Scientist: The target is a bacterial nitrogen regulatory protein of the P-II family: MKRKLLTVITEQALERQLVQCIKAAGAHGYTITEARGEGQRGVRNADFDQGANIRVEVVCEANVAQQISEELHRRYFRDFAMVLYLSDVEVLRPEKF

The starting antibody Fv, numbered sequentially along each chain, is: VH: QVQLQESGAEVMKPGASVKISCKATGYDVLDSDMEWVKQRPGHGLEWIGEIRFFIRKTYYNEKFKGKATFTADTSSNTAYMQLSSLTSEDSAVYYCARYLLPIDYWGQGTTLTVSS VL: DIELTQSPATLSVTPGDSVSLSCRASQSVKISLHWYQQKSHESPRLLIKYASQLESGIPSRFSGSGSGTDFTLSINSVETEDFGMYFCQQQYGSVFTFGGGTKLEIK

A model of the two together, with the target as the first chain:
Amino acid sequence: MKRKLLTVITEQALERQLVQCIKAAGAHGYTITEARGEGQRGVRNADFDQGANIRVEVVCEANVAQQISEELHRRYFRDFAMVLYLSDVEVLRPEKF
Amino acid sequence: QVQLQESGAEVMKPGASVKISCKATGYDVLDSDMEWVKQRPGHGLEWIGEIRFFIRKTYYNEKFKGKATFTADTSSNTAYMQLSSLTSEDSAVYYCARYLLPIDYWGQGTTLTVSS
Amino acid sequence: DIELTQSPATLSVTPGDSVSLSCRASQSVKISLHWYQQKSHESPRLLIKYASQLESGIPSRFSGSGSGTDFTLSINSVETEDFGMYFCQQQYGSVFTFGGGTKLEIK
Repeated sequence: MKRKLLTVITEQALERQLVQCIKAAGAHGYTITEARGEGQRGVRNADFDQGANIRVEVVCEANVAQQISEELHRRYFRDFAMVLYLSDVEVLRPEKF
Repeated sequence: QVQLQESGAEVMKPGASVKISCKATGYDVLDSDMEWVKQRPGHGLEWIGEIRFFIRKTYYNEKFKGKATFTADTSSNTAYMQLSSLTSEDSAVYYCARYLLPIDYWGQGTTLTVSS
Repeated sequence: DIELTQSPATLSVTPGDSVSLSCRASQSVKISLHWYQQKSHESPRLLIKYASQLESGIPSRFSGSGSGTDFTLSINSVETEDFGMYFCQQQYGSVFTFGGGTKLEIK
């Protein structure tokens, strides 16, 4: 069964807001890991916060992934360092996602 | 049960200021954002602006900059909107509303009447 | 600002009729368009979110469709409790805007 993997890499300060957005969109679960890296930040209105980043992964249906990604882009993308991308995945237990 | 309880109706004179409260129960305001909306006949529903509690930011519709000011007391789960320099055009019903993908719960509304 | 135009302004129907309400945006809002019901002397209630998703607790006779600029709220077999005002609202732009509303009234 095909699903989407939504990956968000952003500041740890947004963790609570990301989790609330994911839950409100109806996703079944998420995974958060610590993240470190270097880049051009992509942040226009926020300070870079060294060493305080997270990676959030959500396996979900395409409409849920689209809803989450559009919401995060609209509300947080301009004020926070944030990378969003979608991948196609095949899941072995699709009713879990 | 999510509920938003607004302060009661107000009758005010032109030039005065008023502060409308919105107390949330059934959830923590830090988990969401809050919108403020003006409703009057002939002008429909107008978005005044929002409070993003967790990041401590407020955003205003340009039309209401200088008119409305948002504050909050997160320890009491309560938000406030102050309207300044009242005129008859400020007479309306004012709603607070929770935003959590999308606006999903509304307060009961606060009727403001501005008259001499 | 993104302007939302609802039509018709008033819709007079008999319970049991099926109806469609239109909301047109002045520019694309993709699927970031929501529908609210407001009964007399009440605050708005969310019915449909993101164009087509039925909110929990809302009867299945309500449905939404559309994307981009043209959106429709449909009520299959109107019931007496459905009379009231219906508003669309968009959140694609930086300023949230509402349609002028459609009044659903008994014939």

Colleague: All structures and binding effects here are predictions from modelled interfaces, not measurements.

Scientist: How do light S32M in CDR-L1 and Y50I in CDR-L2 alter recognition of the target?

Colleague: Predicted recognition is essentially unchanged. M32 rests against target E70, which serine only grazed, and I50 keeps tyrosine's contact with target Q67. Light K30 gains a salt bridge to E70 while light Q53 loses its hydrogen bond to Q67, so the changes may cancel. The parent stays.

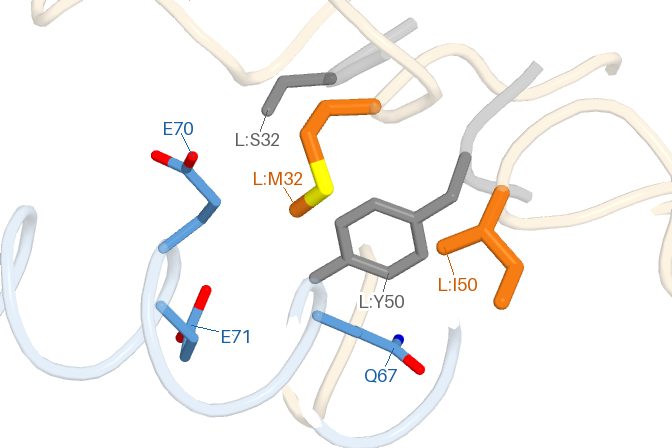
Light S32M and Y50I near target Q67, E70 and E71, with old side chains gray, new ones orange and target residues blue. Throughout, dashed lines are the polar contacts of just the one model drawn; the text follows the consensus of the predictions, so the two can differ.

Scientist: Does a variant with heavy D31Y, E35I and L100Y retain, exceed or fall short of the parent's binding?

Colleague: It is predicted to fall far short, with no reliable pose. The edits remove D31's salt bridge to target R16, take an acid from near target R75, and enlarge the CDR-H3 residue against target A24. Lost charge pairing or crowding could be responsible.

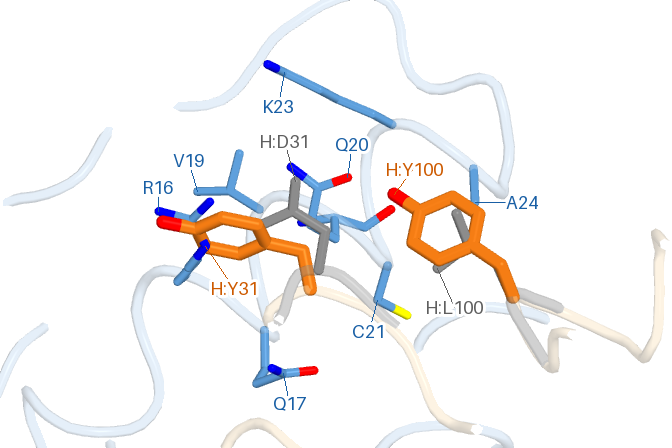
Heavy D31Y and L100Y overlaid on the parent's pose, near target R16, Q20 and A24.

Scientist: Are heavy L30I, heavy F54L and light F96L favourable or unfavourable?

Colleague: Neither; they look neutral in the model, so the parent stands. Position 30 loses a backbone hydrogen bond to target Q17, and L54 lets go of target A13 but still meets Q17. L96 lies against target R74 as phenylalanine did. Neither aromatic ring appears essential.

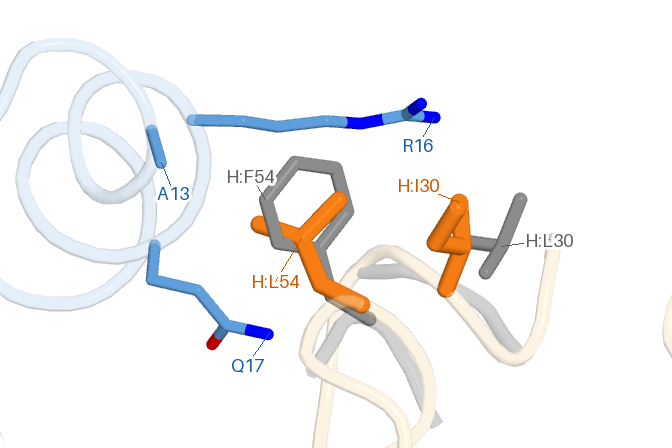
Heavy F54L and L30I beside target A13, R16 and Q17.

Scientist: What do heavy L30W and D31E, both in CDR-H1, do to recognition?

Colleague: The prediction hardly moves, and the parent remains. W30 only brushes target R16 and gives up the bond to Q17. E31 loses contact with target Q20 but preserves the R16 salt bridge, suggesting either acid can serve.

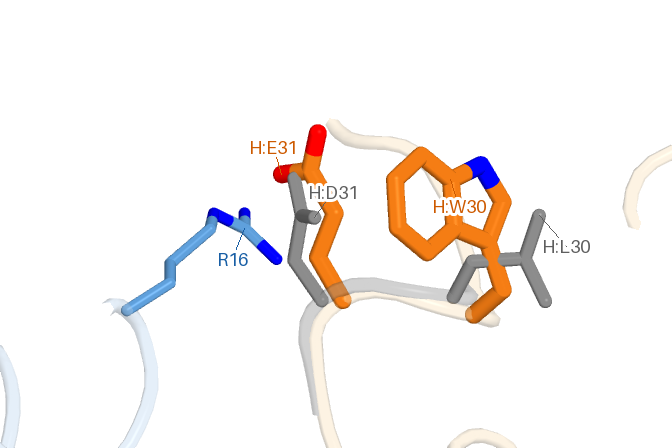
Heavy D31E and L30W near target R16, with the parent overlaid on the new pose.

Scientist: How does binding with heavy L30T, heavy R52S and light I31L compare with the parent's?

Colleague: It is expected to fall well below, and the model cannot place the antibody confidently. Heavy 30 has tolerated other residues, and light I31 only skims target Q66 and E70. Suspicion falls on losing R52 in CDR-H2, which lies along target R75 and hydrogen-bonds to its backbone despite their like charges.

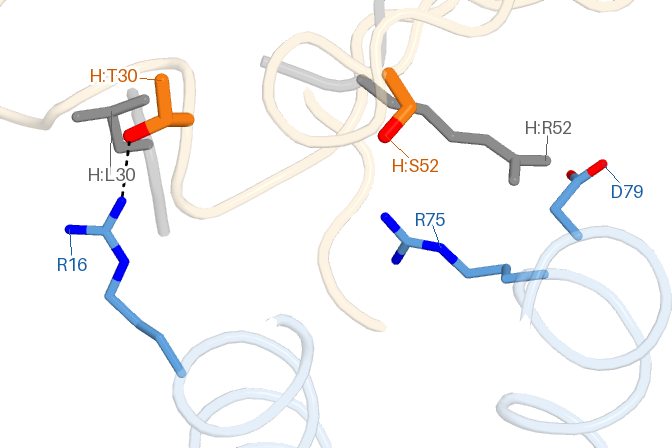
Heavy L30T and R52S with target R16, R75 and D79.

Scientist: Do heavy Y99Q in CDR-H3 and light G93T in CDR-L3 favour binding?

Colleague: They are predicted to, and this becomes the parent. Y99 hydrogen-bonded to target E71 and R74, whereas Q99 touches them only lightly, and T93 newly grazes R74. Meanwhile light Y50 gains a hydrogen bond to E71, and heavy L101 reaches target A25. The smaller glutamine may let its neighbours settle closer, though neither edit is tested alone.

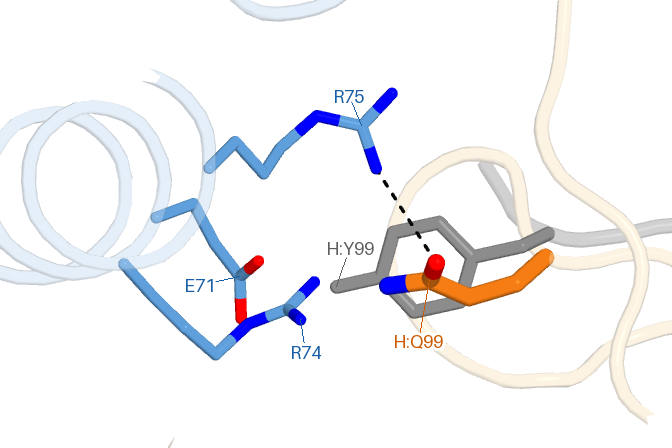
Heavy Y99Q among target E71, R74 and R75.

Scientist: How do heavy F54P and Q99H affect recognition?

Colleague: Predicted recognition worsens, so both are dropped. P54 still meets target Q17, and H99 adds hydrogen bonds to target E71 and R75. However, light Y50 loses E71, and light Q91 loses a backbone bond to target R74. Histidine may displace its neighbours, or proline may strain CDR-H2.

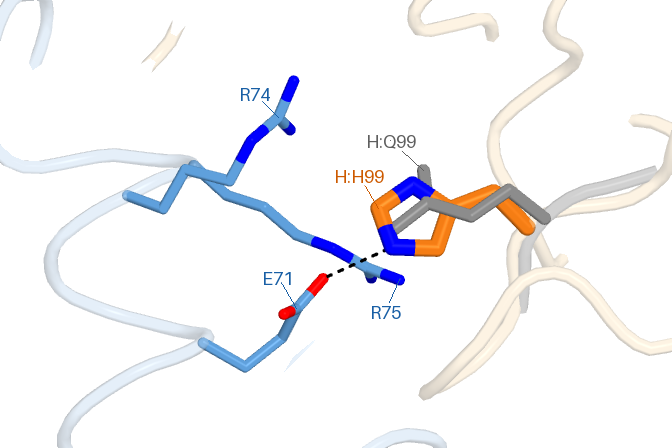
Heavy Q99H beside target E71, R74 and R75.

Scientist: Does the heavy D33Y and L100G variant match the parent's binding?

Colleague: It falls far short in the prediction, with no dependable pose. Tyrosine puts a large ring where aspartate sat at the edge of target R75, while glycine removes the side chain covering target A24. Crowding, lost hydrophobic contact or a looser CDR-H3 could each contribute.

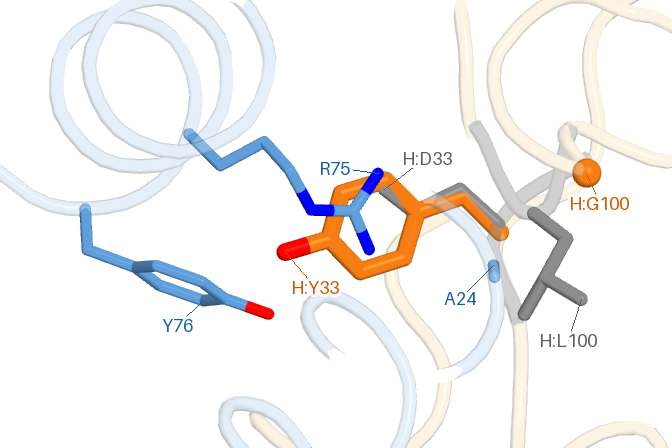
Heavy D33Y and L100G overlaid on the parent's pose, near target A24, R75 and Y76.

Scientist: Would heavy D31N, K57E and Y59E help or hurt?

Colleague: They are computed to hurt badly, leaving the pose uncertain. N31 lacks the charge that paired with target R16. In CDR-H2, K57 formed a salt bridge and Y59 a hydrogen bond with target D79, and glutamates there would probably repel it.

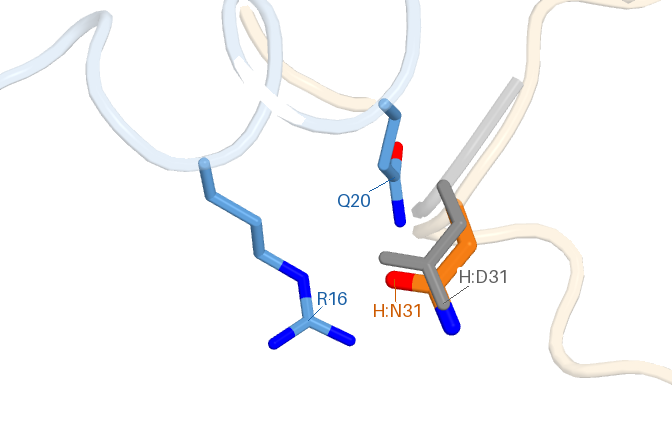
Heavy D31N overlaid on the parent's pose, near target R16 and Q20.

Scientist: How does recognition respond to light Q53T and S94N?

Colleague: It improves in the model, making this the parent. T53 gives up glutamine's hydrogen bond to target Q67. N94 in CDR-L3 hydrogen-bonds to target R74, where serine had no stable contact. An amide oxygen suits arginine, which may explain the gain, although the edits come together.

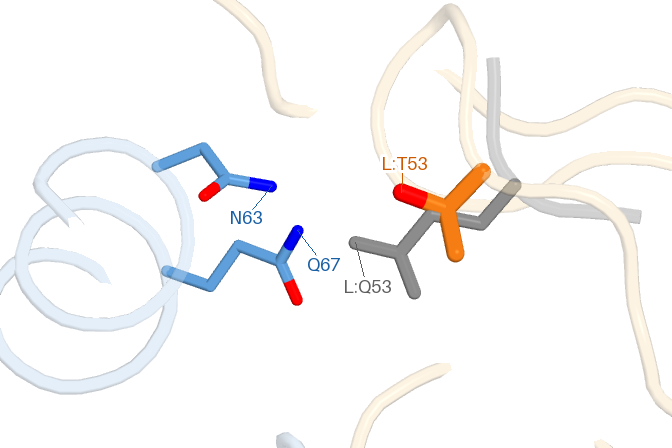
Light Q53T near target N63 and Q67.

Scientist: With heavy R52S and Q99D, is the parent's binding retained?

Colleague: Predicted binding drops sharply, and no convincing pose emerges. Serine again removes the arginine that grips target R75. D99 might pair with target R74 or R75, but it also brings negative charge near target E71.

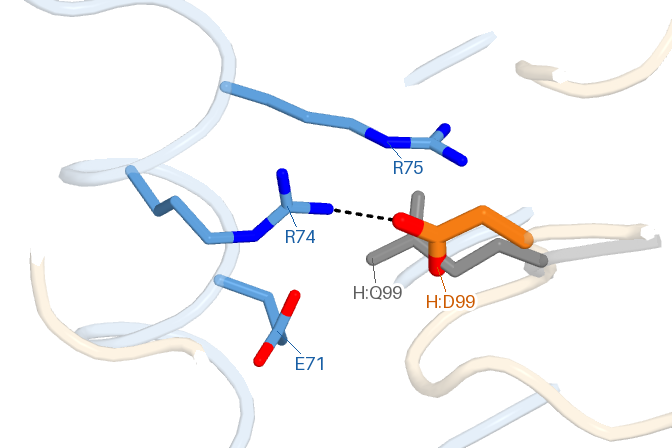
Heavy Q99D with target E71, R74 and R75.

Scientist: Are heavy R52Y and light F96W favourable?

Colleague: They are strongly unfavourable in the model, which finds no trustworthy placement. Tyrosine may not reproduce R52's bond to the target R75 backbone, and tryptophan may crowd target R74. Every trial replacing R52 has fared badly, though always with other edits present.

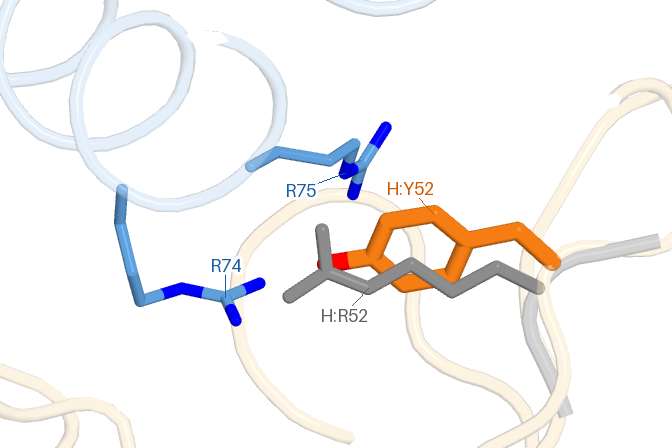
Heavy R52Y near target R74 and R75.

Scientist: How do heavy L101I, light S32K and light Y92V change recognition?

Colleague: Predicted recognition becomes much worse. I101 trades target A24 for C21 and loses a backbone bond to target R75, while V92 loses tyrosine's faint contacts. K32 forms a salt bridge with target E70, but light K30 loses its own, and heavy Y59 releases target D79. Branching close to the backbone may fit poorly at 101, but other salt bridges appear too, and the contacts do not fully explain the drop.

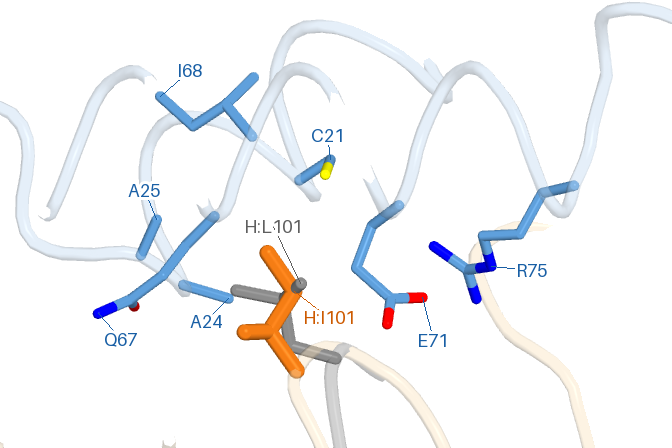
Heavy L101I among target C21, A24, A25, E71 and R75.

Scientist: Does the heavy S32G and L100I variant exceed the parent?

Colleague: It only retains the predicted binding, so the parent stays. Position 32 skims target Q17 either way. I100 keeps target A24 and the backbone bond to R75 while adding target Q20, so isoleucine seems a workable substitute here.

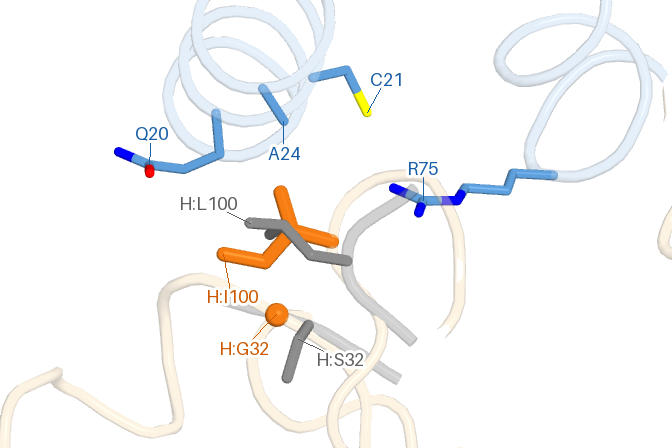
Heavy L100I and S32G, with target Q20, C21, A24 and R75.

Scientist: Are heavy Y59K and L101D good or bad for binding?

Colleague: They are predicted to be very unfavourable, with the pose unresolved. K59 replaces a hydrogen bond to target D79, although its charge could suit that acid. D101 is the likelier problem, putting a negative charge against target A24 and A25 and beside E71.

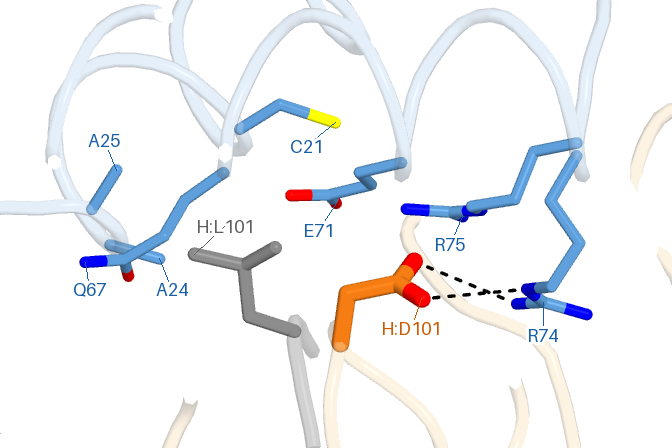
Heavy L101D near target C21, A24, A25 and E71.

Scientist: What happens to recognition with light K30Y and Y50I?

Colleague: It worsens greatly in the prediction. Y30 rests on target E70 without lysine's salt bridge. I50 keeps target Q67 but loses tyrosine's contacts with E71, and heavy L101 slips off target A24. Y50I was tolerated alongside light S32M, before tyrosine engaged E71, so its cost may depend on context.

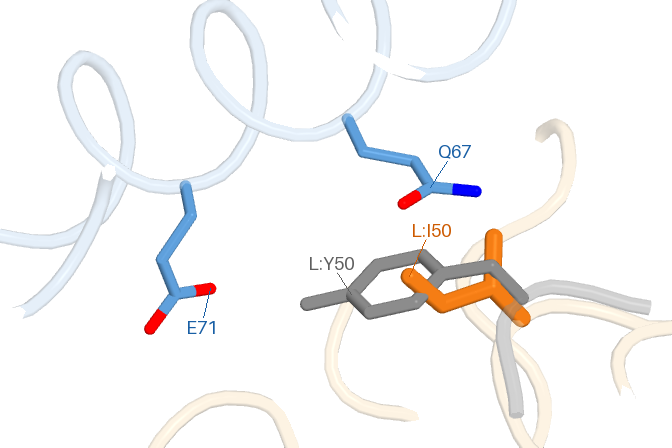
Light Y50I beside target Q67 and E71.

Scientist: Do heavy D33N, heavy L100I and light K30M retain, exceed or fall short of the parent's binding?

Colleague: They exceed it in the prediction and are kept. N33 lightly touches target R74 and R75, I100 again adds target Q20, and M30 swaps the E70 salt bridge for close packing. Light I31 and S32 gain backbone hydrogen bonds to target E70, and heavy E50 pairs with R74, plausibly driving the gain. Light Y50 loses E71 here too, so neither that contact nor the K30 salt bridge seems indispensable.

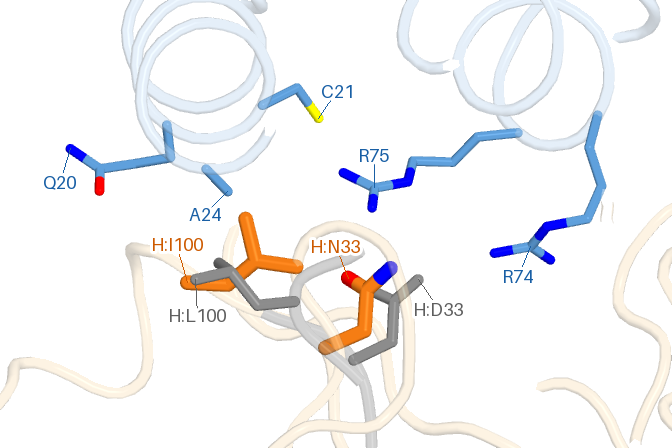
Heavy L100I and D33N near target Q20, A24, R74 and R75.

Scientist: Which design is best overall?

Colleague: This one, carrying heavy D33N, Y99Q and L100I with light K30M, Q53T, G93T and S94N. It has a confidently modelled interface and far better predicted binding than the start: VH: QVQLQESGAEVMKPGASVKISCKATGYDVLDSNMEWVKQRPGHGLEWIGEIRFFIRKTYYNEKFKGKATFTADTSSNTAYMQLSSLTSEDSAVYYCARQILPIDYWGQGTTLTVSS VL: DIELTQSPATLSVTPGDSVSLSCRASQSVMISLHWYQQKSHESPRLLIKYASTLESGIPSRFSGSGSGTDFTLSINSVETEDFGMYFCQQQYTNVFTFGGGTKLEIK

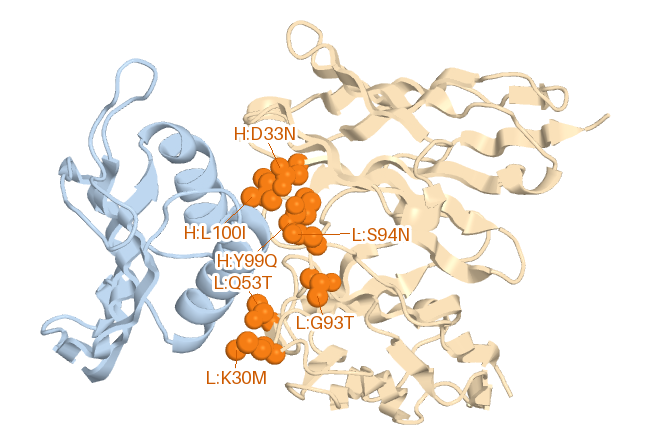
The final complex, with the target pale blue, the binder pale orange and side chains that differ from the start as orange spheres.

Scientist: What does this target want from a binder?

Colleague: The predictions favour aliphatic side chains at heavy 100 and 101, covering target Q20, C21, A24 and A25: leucine or isoleucine at 100, and leucine at 101. Target E71 and R74 suit neutral amides at heavy 99 and light 91 and 94, with heavy E50 supplying a countercharge for R74.

They also favour keeping heavy R52 against target R75 and acids at heavy 28 and 31 facing target R16. Target E70 accepts methionine at light 30 and hydrogen bonds from CDR-L1, while light Y50 and T53 meet target Q67. Heavy 30 looks permissive.

The predictions argue against acids facing target E71 or D79, bulky rings at heavy 31, 33 or 100, and glycine at heavy 100. Each warning comes from combined edits, so it is an inference about the individual position.